Nanobody substitutions against cysteine-rich DPF motif domain-containing protein 1

The nanobody covers a largely nonpolar patch of strands and neighboring loops on its target, cysteine-rich DPF motif domain-containing protein 1 from birds (Neognathae). All structures and binding outcomes here are computational estimates, and none has been measured.

Target sequence: MDSSKEPEPTGEFKCQLCGLTAPYTYYGQKPPNTHSIVILEDSYVMKDPFTPDKEKFLILGSLCSLCRRAVCVGAECSLFYTKRFCLPCVNENLQAFPLEIQEDMDKRKPQSKCLTRKKKDSRT

Starting nanobody sequence: EVQLVESGGGLVQPGRSLTLSCAASGFPVSRNYAGWYRQAPGKQRELVAAILLDSLTYADSVKGRFTISRDNAKNSIYLQMNSLRPEDTALYYCAAYLLPTGRMYWGQGTQVTVSS

Backbone model:
Amino acid sequence: MDSSKEPEPTGEFKCQLCGLTAPYTYYGQKPPNTHSIVILEDSYVMKDPFTPDKEKFLILGSLCSLCRRAVCVGAECSLFYTKRFCLPCVNENLQAFPLEIQEDMDKRKPQSKCLTRKKKDSRT
Amino acid sequence: EVQLVESGGGLVQPGRSLTLSCAASGFPVSRNYAGWYRQAPGKQRELVAAILLDSLTYADSVKGRFTISRDNAKNSIYLQMNSLRPEDTALYYCAAYLLPTGRMYWGQGTQVTVSS
């Protein structure tokens, strides 16, 4: 969009894993009002409310390269390895990732040996 | 109810370190923008450091000396302050910008005094 003014927020980003919800003003690799900054992949970005610097933006997330669901950049929801992958897709395709990522994903798996009657924990 | 409770302030000598803690309740720090501001006597409140997801922001005056971090399990954020200087003397506030509404919440502040 060739605009002489900065666009209003385009919509609302929602992470389909953790539920993070935030207004985004741009989706793509080259946010407006930034020079020499190219994001590694198409990403949802928002204005940084803590700084007056117009060139500052916050990367919220992107689409998982496998399942295409929107996921935030938080380490509990996705990781970046050449592109963004949601953690469920990483787990389902673990052998396609480097050993370091495989080991990290193994460490994140919950301990399933506690079989007490906690409602939330009974489904691990 | 949203609450932010700071701790860890105190009197320290220049060159020493302190860690500030902020326990949050009423919202998850993992899904919100949170950080530290400070206000010295007679000055405007200024941003020190902030964190959203994996994005970190620092004021130029503290880069390389201060580190913000987050512990999602304890629903807390921290400010590790190294190489403290007298000009770091201020009341330090934990702050949260709750998404998506954009409402701003503040803690009561914790005093950091750096003097010889």

Numbering runs sequentially along each chain, not by an antibody scheme. Each variant is compared with its parent, the best design so far.

In the binder, Y33 of CDR1 hydrogen-bonds to target D48 and lies against target P49, F50 and L58, while P100 of CDR3 touches target T21. What do Y33→W and P100→V do together?

Prediction: Computed affinity falls sharply, and no reliable pose emerges. Tryptophan may be too bulky to reproduce the tyrosine's hydrogen bond, but either substitution could be responsible.

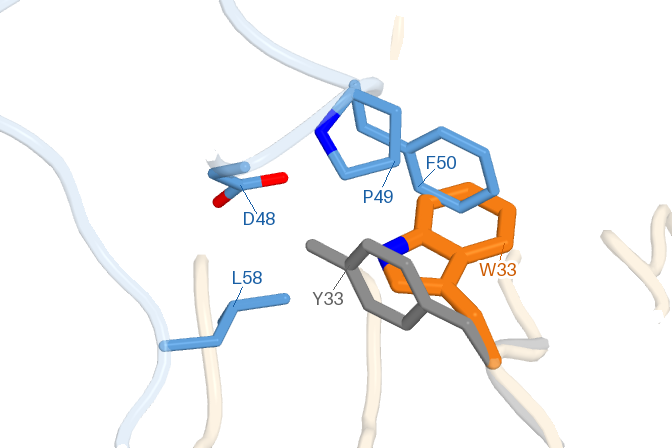
Y33→W laid onto the parent's pose, with the old side chain gray, the new one orange and target D48, P49, F50 and L58 blue. In every panel, a dashed line is a polar contact in that particular model; the text goes by what most predictions agree on, which may be fewer bonds.

Binder Y97 in CDR3 rests against target P49 and F50. How does Y97→R fare?

Prediction: The calculation strongly disfavors it and cannot place the binder with confidence. A flexible, charged chain is probably a poor replacement for a ring beside proline and phenylalanine.

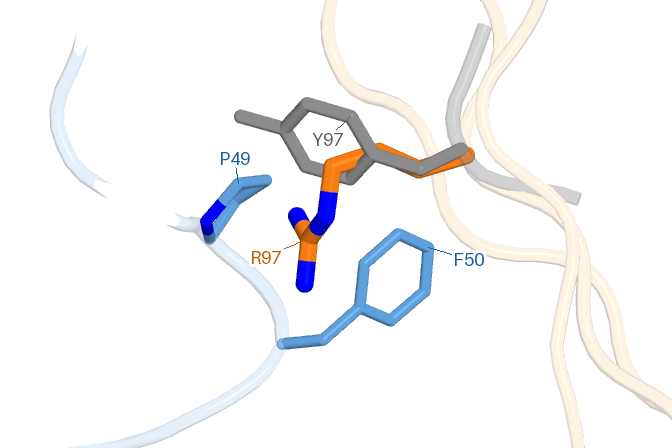
Y97→R beside target P49 and F50.

What happens with Y33→N, at the binder tyrosine that bonds to target D48 and covers the nonpolar residues nearby?

Prediction: The variant underperforms badly in silico, with no dependable pose. Asparagine can form hydrogen bonds, but likely lacks the reach and broad face of tyrosine.

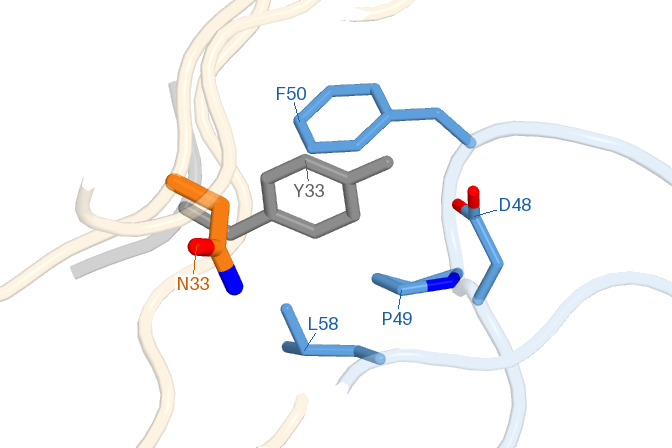
Y33→N with target D48, P49, F50 and L58.

Binder A50 in CDR2 touches target F50, as do the binder's framework residues Y37 and L47. What follows from A50→F?

Prediction: Modelled affinity falls, and the binding geometry becomes uncertain. The small alanine probably leaves room for the target's ring that a larger side chain would take up.

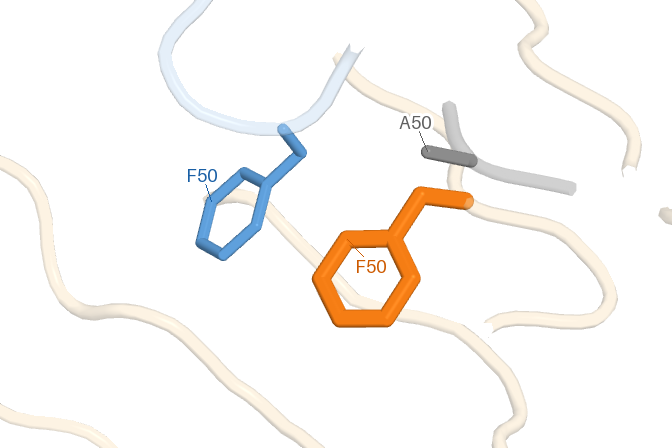
Binder A50→F next to target F50.

Binder A34 in CDR1 only grazes target F50, while binder Y97 lies against target P49 and F50. How does pairing A34→W with Y97→V turn out?

Prediction: The pair is heavily disfavored by the calculation, which finds no convincing complex. Crowding by tryptophan, loss of the tyrosine ring, or both could explain this.

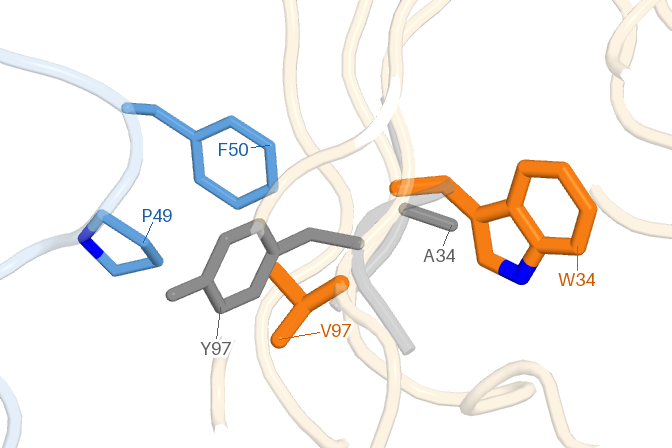
A34→W and Y97→V near target P49 and F50.

Binder S55 in CDR2 makes only glancing contact with target L58 and I59. What is the effect of S55→Q?

Prediction: Computed affinity rises, and this variant becomes the parent. Glutamine settles against target I59 and hydrogen-bonds to its backbone. The longer side chain apparently reaches a strand that serine can only brush.

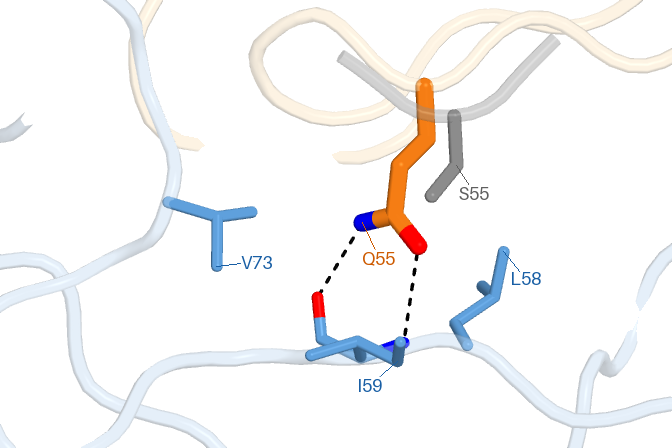
S55→Q with target L58, I59 and V73.

Binder R31 in CDR1 leans on target C18 and L20. How does R31→L compare?

Prediction: It outperforms the parent in silico and is carried forward with Q55. Leucine touches the same residues, and these nonpolar partners probably suit it better than they suit a charged arginine. Elsewhere, binder L99 gains contact with target L20, while binder L53 and P100 ease away from target V73 and T21, respectively.

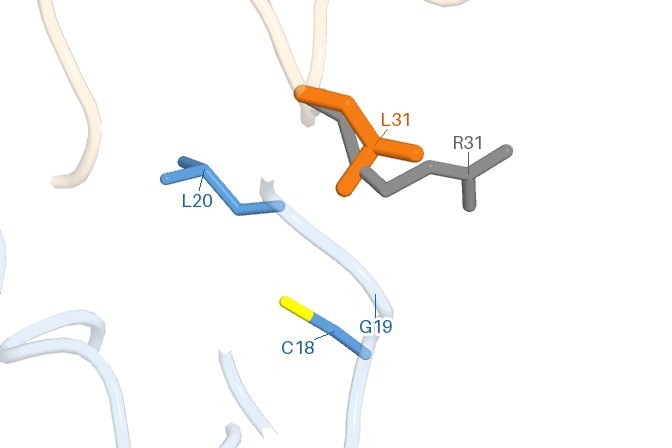
R31→L beside target C18, G19 and L20.

With binder L31 now against target C18 and L20, what does L31→F do?

Prediction: Expected affinity drops steeply. Phenylalanine keeps target C18 but loses L20, although binder L53 regains target V73. Being hydrophobic seems insufficient here, since a flat ring may not fit where branched leucine does.

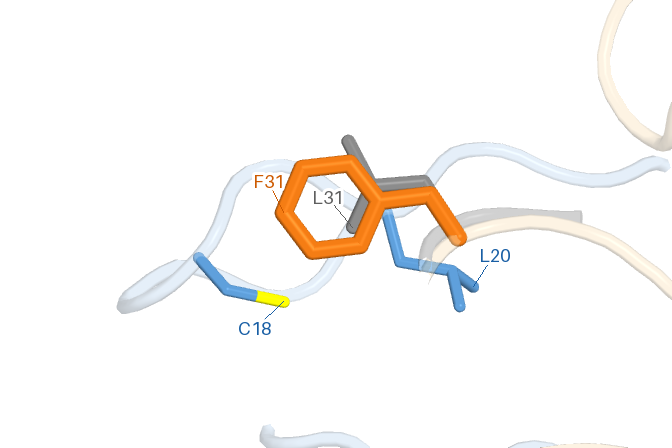
L31→F beside target C18 and L20.

Binder L99 in CDR3 sits among target L20, A22 and M46. What comes of L99→G?

Prediction: The variant underperforms by a wide margin in silico. Glycine merely skims target T21, A22 and P23, and binder Q55 loses its packing against target I59. Binder A95 picks up target F50 and binder Y97 picks up target P23 and M46, but these apparently cannot replace the leucine's nonpolar bulk. Glycine may also loosen the loop.

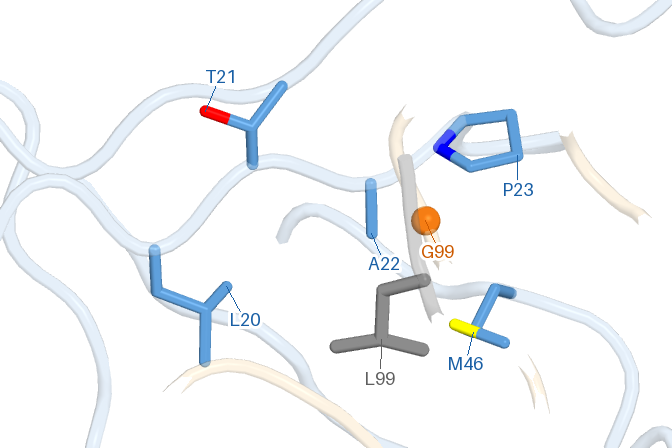
L99→G with target L20, T21, A22, P23 and M46.

Binder Q55 touches target I59 and bonds to its backbone. How does Q55→D fare?

Prediction: The calculation strongly disfavors it. Aspartate loses target I59 and only brushes L58, even as binder Y97 gains target M46 and binder P100 regains target T21. It is probably too short, and its charged end cannot donate a hydrogen bond as an amide can.

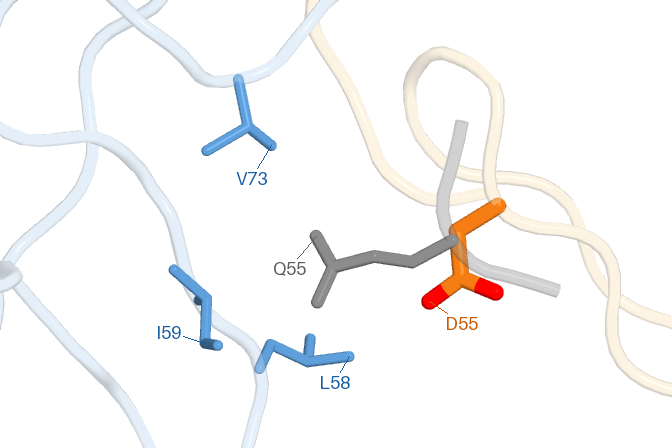
Q55→D with target L58, I59 and V73.

Binder L52 in CDR2 lies on target L58, and binder P100 now scarcely meets target T21. What results from L52→Y with P100→L?

Prediction: Modelled affinity falls far below the parent's. The tyrosine keeps target L58 and bonds to the backbone of target I59, while binder Q55 loses its hold on that residue. The leucine meets target T21, with a hydrogen bond between their backbones. Displacing Q55 may be costly, but the contacts do not clearly explain so large a loss or single out either substitution.

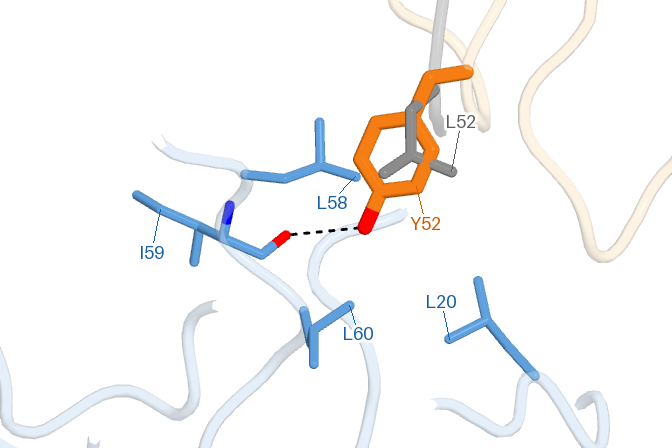
L52→Y among target L20, L58, I59 and L60.

Binder A34 grazes target F50, and binder M104 in CDR3 rests on the same ring. What do A34→M and M104→R do together?

Prediction: The calculation favors the pair, and both enter the parent. M34 still only grazes target F50, whereas R104 lies against target P49 and hydrogen-bonds to its backbone. Binder P100 also regains target T21. The new bond is a plausible reason for the gain, though neither substitution is tested alone.

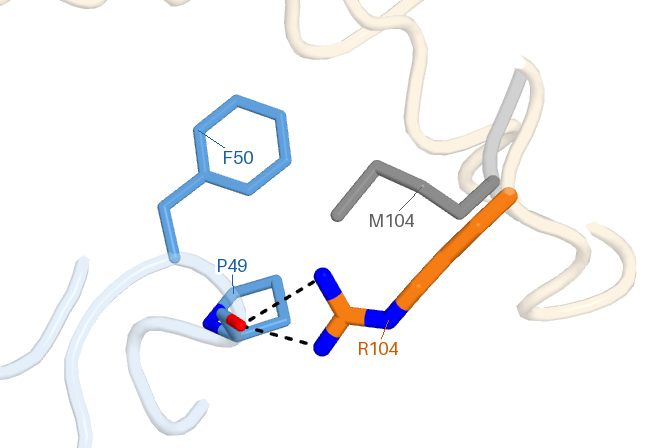
M104→R beside target P49 and F50.

Binder Y97 still contacts target P49 and F50 in this parent. What does Y97→V do by itself?

Prediction: Computed affinity falls sharply. Valine touches both residues, but binder L99 loses target L20, and binder R104 shifts its packing from target P49 to F50. The larger ring may both fill this space and support its CDR3 neighbors.

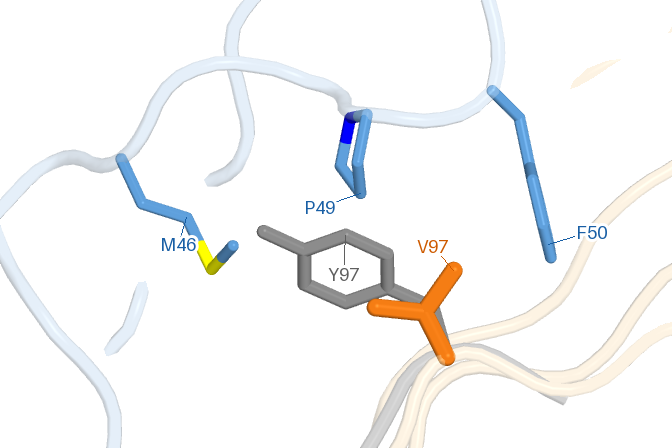
Y97→V with target M46, P49 and F50.

Binder A50 and Y97 both touch target F50. What if A50→I accompanies Y97→V?

Prediction: The variant greatly underperforms in silico and has no trustworthy pose. Y97→V is already costly alone, so isoleucine's share is unclear, but its added bulk offers no evident rescue.

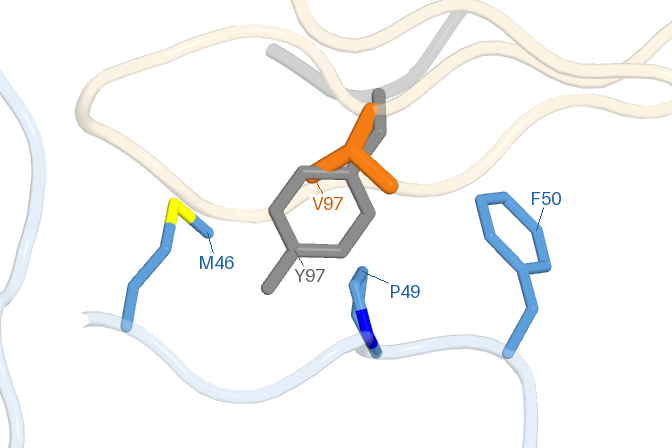
Y97→V in the paired variant, with target M46, P49 and F50.

Binder Y33 bonds to target D48, and binder L53 in CDR2 contacts target L20, C72 and G74. How do Y33→N and L53→V fare together?

Prediction: They are strongly disfavored by the calculation, and the pose is unresolved. The earlier result for Y33→N could account for this, leaving the effect of the shorter valine unknown.

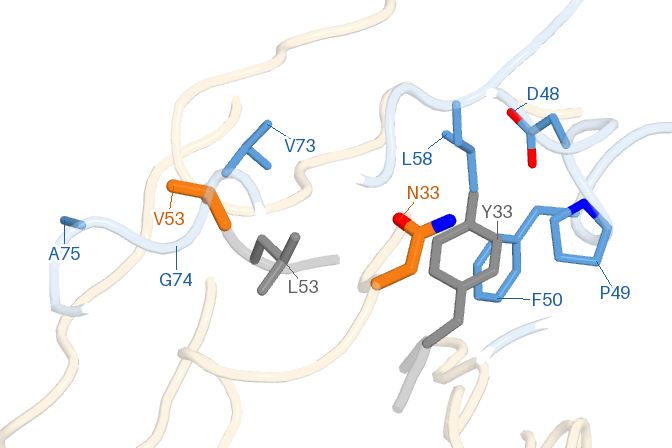
Y33→N and L53→V with target D48, P49, F50, L58, V73, G74 and A75.

What follows from L52→N alone, where the binder's leucine meets target L58?

Prediction: Expected affinity drops a long way, and the binder cannot be placed reliably. Asparagine is close to leucine in size, so its polarity is the likely problem against a nonpolar partner.

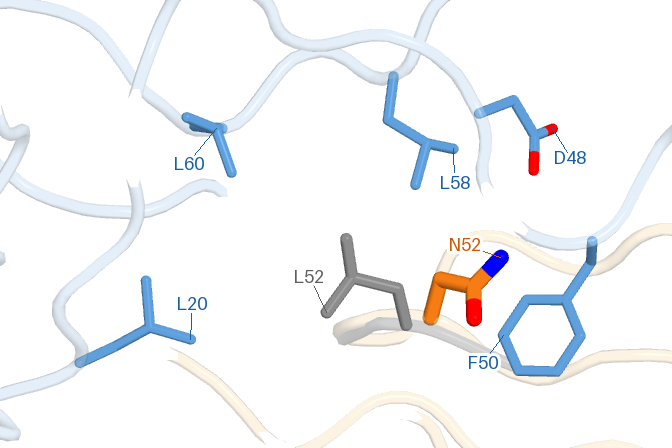
L52→N with target L20, D48, F50, L58 and L60.

The best design overall carries R31→L, A34→M, S55→Q and M104→R. It far outperforms the starting nanobody in silico, and its interface is modelled with confidence.

Final sequence: EVQLVESGGGLVQPGRSLTLSCAASGFPVSLNYMGWYRQAPGKQRELVAAILLDQLTYADSVKGRFTISRDNAKNSIYLQMNSLRPEDTALYYCAAYLLPTGRRYWGQGTQVTVSS

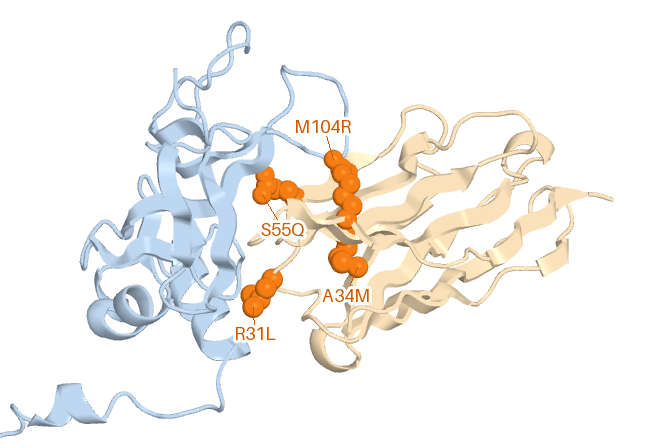
The final complex, with the target pale blue, the binder pale orange and the side chains that differ from the start as orange spheres.

The predictions favor a binder that surrounds target P49 and F50, with tyrosines at binder positions 33 and 97, a small residue at 50, and framework Y37 and L47 alongside. They favor leucines at binder positions 31, 52 and 99, facing the nonpolar surface around target L20, M46 and L58. Long polar side chains appear useful where they can reach the target's backbone: glutamine at binder position 55 and possibly arginine at 104, which is seen only together with M34.

The calculations argue against replacing the binder's tyrosines at 33 and 97 with smaller or charged residues, and against phenylalanine at 31 or 50, asparagine at 52, aspartate at 55 and glycine at 99.